Side-chain swaps in a minibinder against a Bro-N domain-containing protein

Target, a Bro-N domain-containing protein from Bacillales: MKTIIRISDVLFKKYGYYVPISEIGYESHEFYAEEIDEALVPKYVIEHLAEPITTESASYTDANGDYYLVMHIETGEVEPYEVWMINDEIIPNFTEMGE

Starting binder: DRERRKEAFKVLKRIRRIARKNGIELSPRSKFSYQSKILILARSVEELRVIREELEKVEEKVRNGASREEIAEALEMILLIMILLVEEYRRENQ

In silico complex, binder last:
């Protein structure tokens, strides 16, 4: 659920998109560490977490066909570990507002 | 359903192993989809069996000397089938 709010807020702030909740693809999963592809989440993030590891994701495809996905990995910290994928690329710092 | 989850993970490992051994770099979107969709499909014995059967066809292509590109295409087809099966499952279980 937090990822639904997160993707809506970020896409509105960056692009002015109003994203209807009905168009957001939401998933929640519990993974064992070995099930998570390390290209998506570095090992140092998950190697010390109690299993199963709670994750959630939200995705949206805009009218141009551009695909946005945010994934949260629960780490026990106040803020979860956050991954952004735009189209087919993981984008570090996607949420930075300035140039 | 712990047993089915173990079987689903074996399928996921086989997909990852085929890609690795044949020099195929799965895209980040594909990697995310494989891991998330296989767990949803683990809720159904029949759907997991469908994926295993398709994977056996890919393994046969590998043994028969299929090109890297042919194998990559076959893995993409498995992912498409997984996506379609998940959509069917959600529609039927609403």
């Amino acid at each position: 659920m937090k990822t639904i709010i997160r993707i809506s807020d970020v896409l509105f702030k960056k692009y002015g998109y109003y994203v209807p909740i009905s168009e957001i693809g939401y998933e929640s999963h519990e993974f064992y560490a070995e099930e998570i592809d390390e290209a998506l989440v570095p090992k140092y993030v998950i190697e010390h977490l109690a299993e199963p590891i709670t994750t959630e994701s939200a995705s949206y495809t805009d009218a141009n066909g551009d695909y946005y996905l945010v994934m949260h990995i629960e780490t026990g910290e106040v803020e979860p570990y956050e991954v952004w994928m735009i189209n087919d690329e993981i984008i570090p710092n996607f949420t930075e507002m300035g140039e | 359903d712990r047993e089915r989850r173990k079987e689903a993970f074996k399928v996921l490992k086989r997909i990852r192993r085929i890609a690795r051994k044949n020099g195929i770099e799965l895209s980040p979107r594909s990697k995310f989809s494989y891991q998330s969709k296989i767990l949803i499909l683990a809720r159904s014995v029949e759907e997991l069996r469908v994926i295993r059967e398709e994977l056996e066809k890919v393994e046969e292509k590998v043994r028969n000397g299929a090109s890297r590109e042919e194998i990559a295409e076959a893995l993409e087809m498995i992912l498409l089938i997984m996506i379609l099966l998940v959509e069917e499952y959600r529609r039927e279980n609403q």

All structures and binding effects described here are computed, not measured.

Candidate 1. S36E is predicted to be harmful. Binder S36 sits against target H29, but with glutamate the complex has no reliable pose. A longer, acidic side chain may fit poorly on this acidic target. The starting design remains the running best.

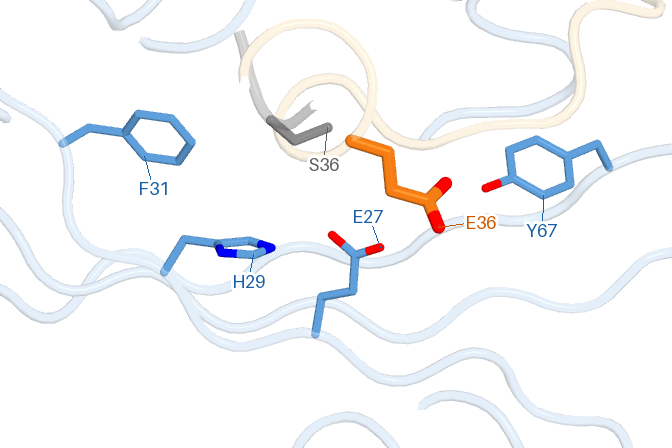
S36E near target E27, H29 and F31, with the old side chain gray, the new one orange and target residues blue. Here and below, any dashes link polar atoms that lie close in one sampled model; a bond that most other predictions lack is treated as absent in the text.

Candidate 2. With R5W, computed binding goes down sharply. R5, in the binder's first helix, hydrogen-bonds to the backbone of target E30, lies against Y32 and forms a salt bridge with E35. Tryptophan cannot supply that charge, which may be why the docking becomes uncertain.

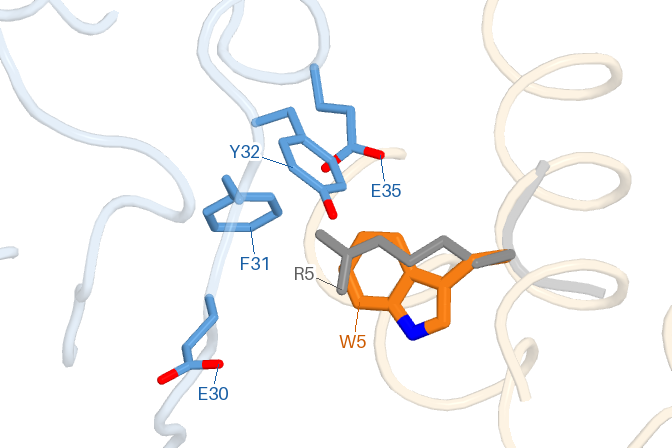
R5W overlaid on the earlier pose, with target E30, Y32 and E35.

Candidate 3. S27R, K31R and Q35L together are computed to be unfavorable. Originally, binder loop residue S27 hydrogen-bonds to target D88, K31 touches target D37, A39 and L40, and Q35 meets target F31 and the D37 backbone. The variant has no dependable placement, and no single swap can be blamed.

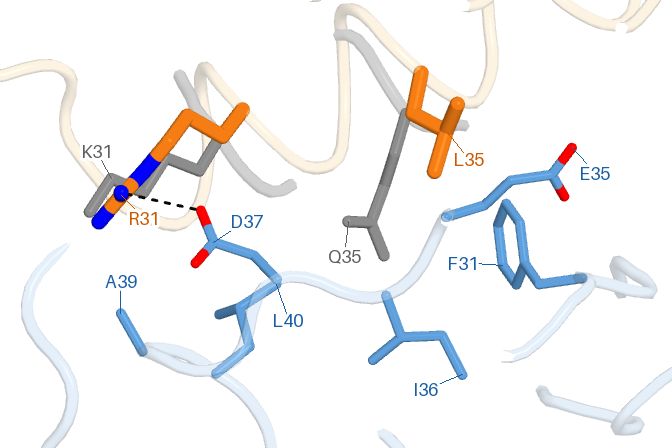
K31R and Q35L near target F31, D37, A39 and L40.

Candidate 4. Q35W is predicted to bind much worse. Tryptophan replaces the second-helix glutamine that touches target F31 and hydrogen-bonds to the D37 backbone. No convincing complex emerges, perhaps because the rigid double ring is too bulky here.

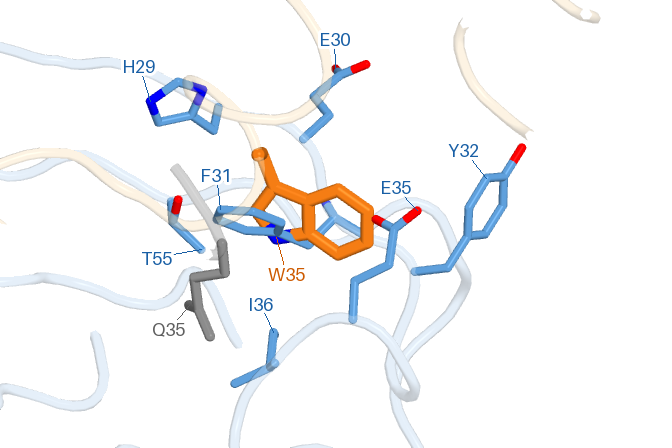
Q35W overlaid on the earlier pose, near target F31, E35 and I36.

Candidate 5. Q35M makes the modelled interaction stronger. Methionine gives up the backbone hydrogen bond but nestles among target F31, I36, D37 and L40. A flexible, unbranched, nonpolar chain seems to suit this largely hydrophobic patch. Q35M enters the running best.

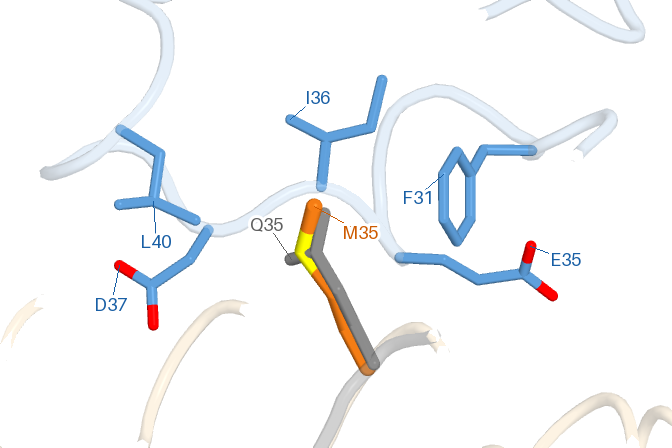
Q35M among target F31, I36, D37 and L40.

Candidate 6. F32W is predicted to be harmless, with no clear gain. Binder F32 rests on target L40, L69 and M71; tryptophan keeps these and also reaches H29, F31 and S57. The site apparently has room for a larger ring without rewarding it, and F32 stays.

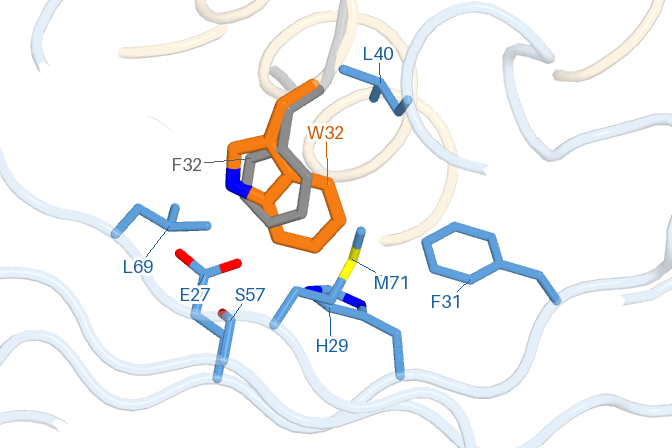
F32W with target H29, F31, L40, S57, L69 and M71.

Candidate 7. Computed binding goes up sharply with L39N. In the binder's second helix, leucine touches target F31 and E35, whereas asparagine keeps F31 and hydrogen-bonds to target H29, a likely source of the gain. Elsewhere, binder R2 gains target Y32, binder F9 shifts from target E34 to F31, and binder R16 loses its hydrogen bond to the target E35 backbone. L39N joins the running best.

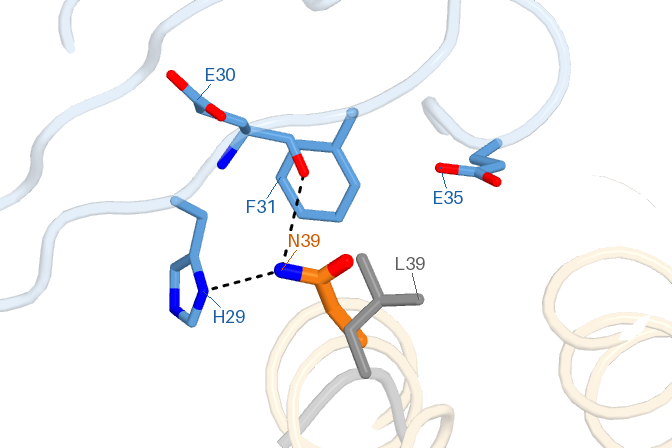
L39N beside target H29, F31 and E35.

Candidate 8. N39I is predicted to bind worse. Isoleucine still touches target H29 and F31 but cannot make the hydrogen bond, and binder M35 and S36 lose contact with target D37 and H29, respectively. Since asparagine outdoes both leucine and isoleucine, its polar amide probably matters. N39 stays.

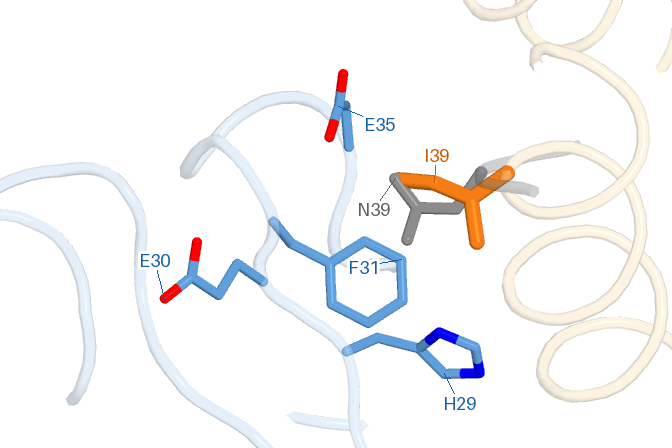
N39I beside target H29 and F31.

Candidate 9. R2K, P28K and R29K leave computed binding about the same. Binder position 2 loses target Y32 and its salt bridges to E34 and E51. K28 trades target M85 for L40, K29 keeps target Y67, and both make backbone hydrogen bonds to target D88. Binder R16 also gains hydrogen bonds to the backbone of target E34 and E35. Gains and losses may cancel, and the swaps are dropped.

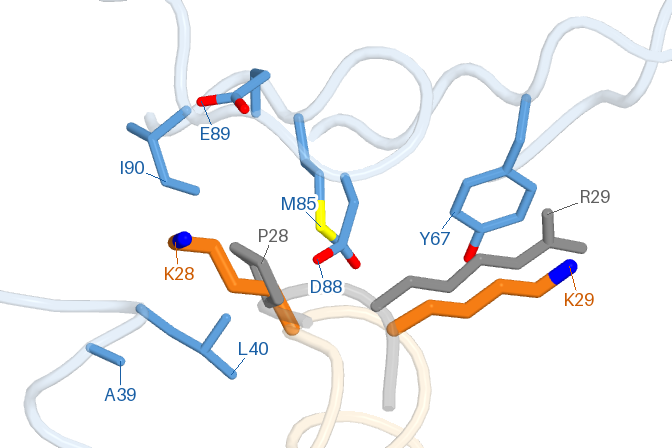
P28K and R29K near target L40, Y67, D88 and I90.

Candidate 10. The modelled interaction gets much weaker with P28L, R29N and M35K. These replace the binder residues that meet target M85, D88 and I90 (P28), Y67 (R29) and the patch around F31 (M35), and the pose becomes unreliable. Putting lysine's charge in that patch could be costly, though the swap is not tested alone.

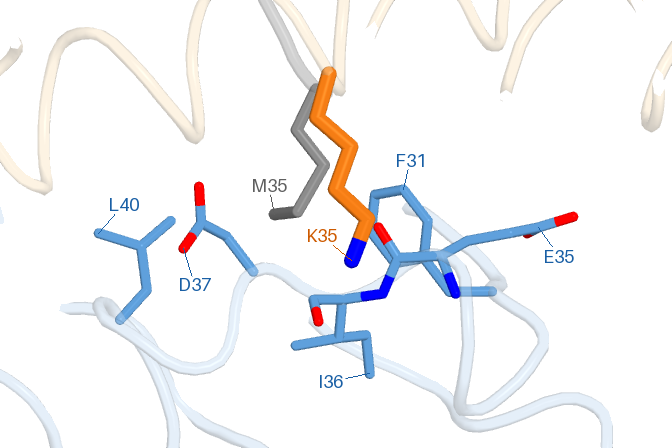
M35K overlaid on the earlier pose, with target F31, I36, D37 and L40.

Candidate 11. R2E, R5E and F9Y are predicted to be very harmful, leaving no credible pose. Binder R2 pairs with target E34 and E51, R5 with target E35, and F9 lies on target F31 and E35. Placing acids opposite these glutamates plausibly turns attraction into repulsion; the tyrosine's share is unknown.

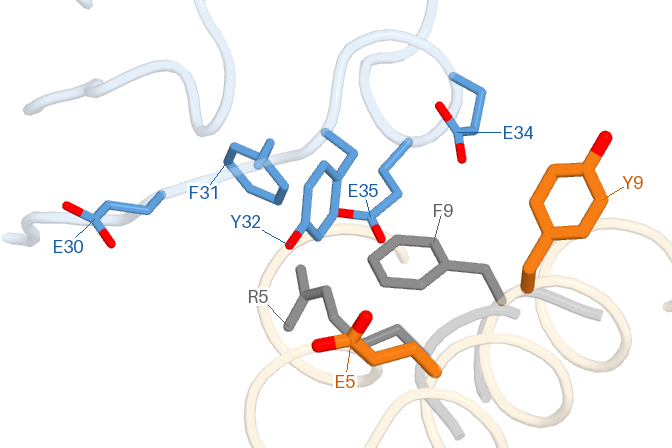
R5E and F9Y overlaid on the earlier pose, near target Y32, E34 and E35.

Candidate 12. R16W is computed to be strongly unfavorable. In the running best, this first-helix arginine forms a salt bridge with target D37, while tryptophan finds no lasting partner. Binder K31 takes up the bridge, but binder S27 and P28 lose target D88, and P28 also loses target M85. The swap is not kept on its own.

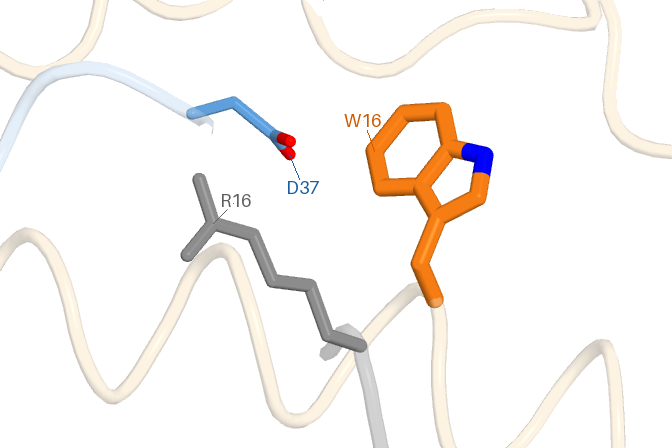
R16W near target D37.

Candidate 13. R16W, K31R and S36T together are predicted to bind better. Binder W16 only grazes target D37, R31 turns lysine's contact with D37 into a salt bridge while keeping target A39, and T36 touches target H29 as serine does. Binder P28 loses target M85 and D88, and binder F32 loses target S57. Given candidate 12, the benefit presumably depends on K31R, S36T or both, but the contacts do not fully explain the reversal. All three swaps enter the running best.

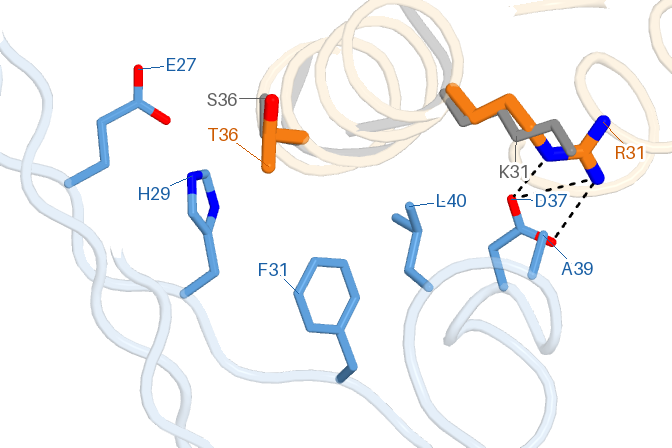
K31R and S36T with target H29, D37 and A39.

Candidate 14. Computed binding goes down steeply with R29I, M35V and T36N. The original residues touch target Y67, the patch around F31, and H29, respectively; the variant cannot be placed with confidence. Valine may be too short to stand in for methionine, but the effects are not separated.

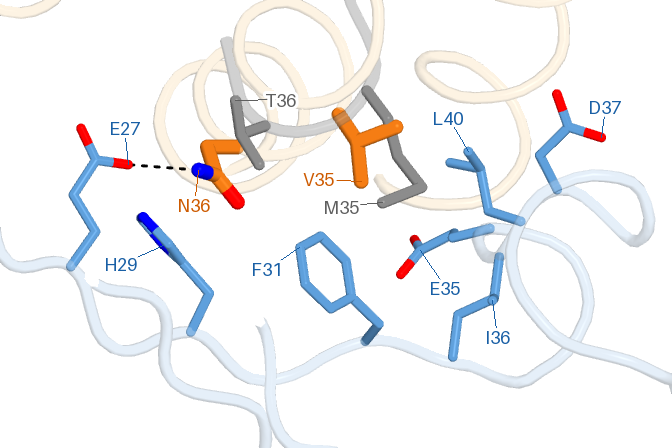
M35V and T36N near target H29, F31, I36 and L40.

Candidate 15. F32Y, K37R and N39I make the modelled interaction weaker. Binder Y32 keeps target L40, L69, M71 and M85 and adds a hydrogen bond to S57, and binder R37 preserves the salt bridge to target E27. Binder I39, however, loses the hydrogen bond to target H29, a plausible cost in light of candidate 8.

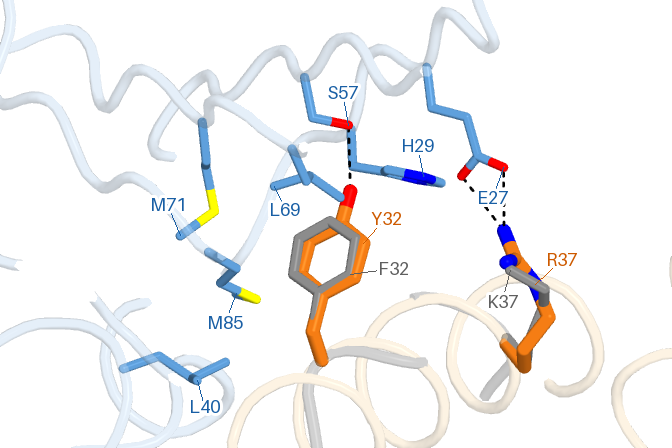
F32Y and K37R with target E27, L40, S57, L69 and M71.

Candidate 16. N39I alone, now on the newer running best, is predicted to bind far worse. The hydrogen bond to target H29 disappears again. As in candidate 15, binder R2 loses target E51 and binder F9 slips from target F31 to E34. The milder loss there suggests that F32Y and K37R together partly compensate.

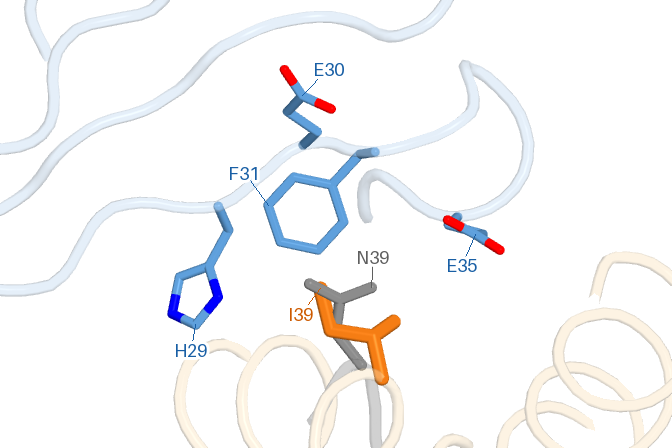
N39I with target H29, E30, F31 and E35.

Candidate 17. F9A is predicted to be harmful. Binder F9 covers target F31 and E35, whereas alanine touches E34 and E35 but misses F31. Added contacts from binder R5 to target E35 and binder P28 to target D88 apparently do not make up for the lost ring packing. F9 stays.

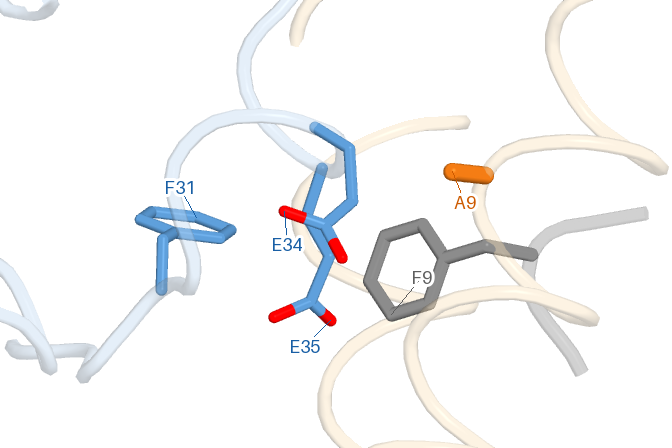
F9A near target F31, E34 and E35.

The overall best is candidate 13, which carries R16W, K31R, Q35M, S36T and L39N. It has a confidently modelled interface and is predicted to bind far better than the starting design.

Final binder: DRERRKEAFKVLKRIWRIARKNGIELSPRSRFSYMTKINILARSVEELRVIREELEKVEEKVRNGASREEIAEALEMILLIMILLVEEYRRENQ

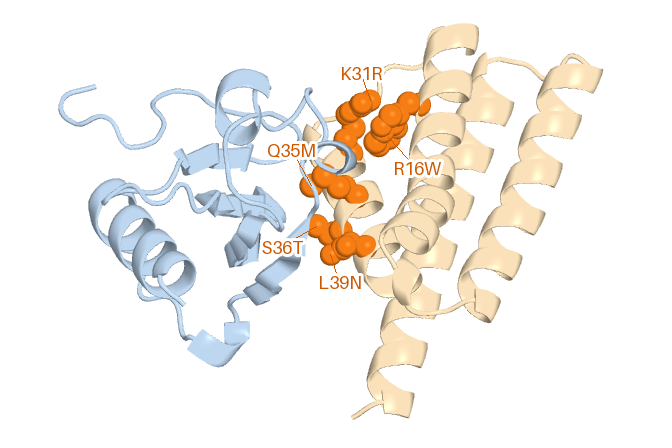
The final complex, with the target pale blue, the binder pale orange and side chains that differ from the start as orange spheres.

The predictions favor a binder whose second helix combines nonpolar packing with a well-placed hydrogen bond. The clearest preferences are asparagine at binder position 39, bonding to target H29, and methionine at 35, filling the patch around target F31, I36 and L40. Aromatic rings suit position 9, against target F31, and position 32, against target L40, L69 and M71, where tryptophan does about as well as phenylalanine. Serine or threonine fits at 36, beside target H29.

Around this core, the modelled interface uses positive charges: binder R5 for target E35, R31 for D37, K37 for E27, and R2 for E34 and E51, although R2 appears replaceable alongside other swaps. The predictions disfavor leucine or isoleucine at binder position 39, tryptophan at 5 or 35, glutamate at 36, alanine at 9 and, less certainly, acids at 2 and 5. Tryptophan at 16 is favored only in company with R31 and T36.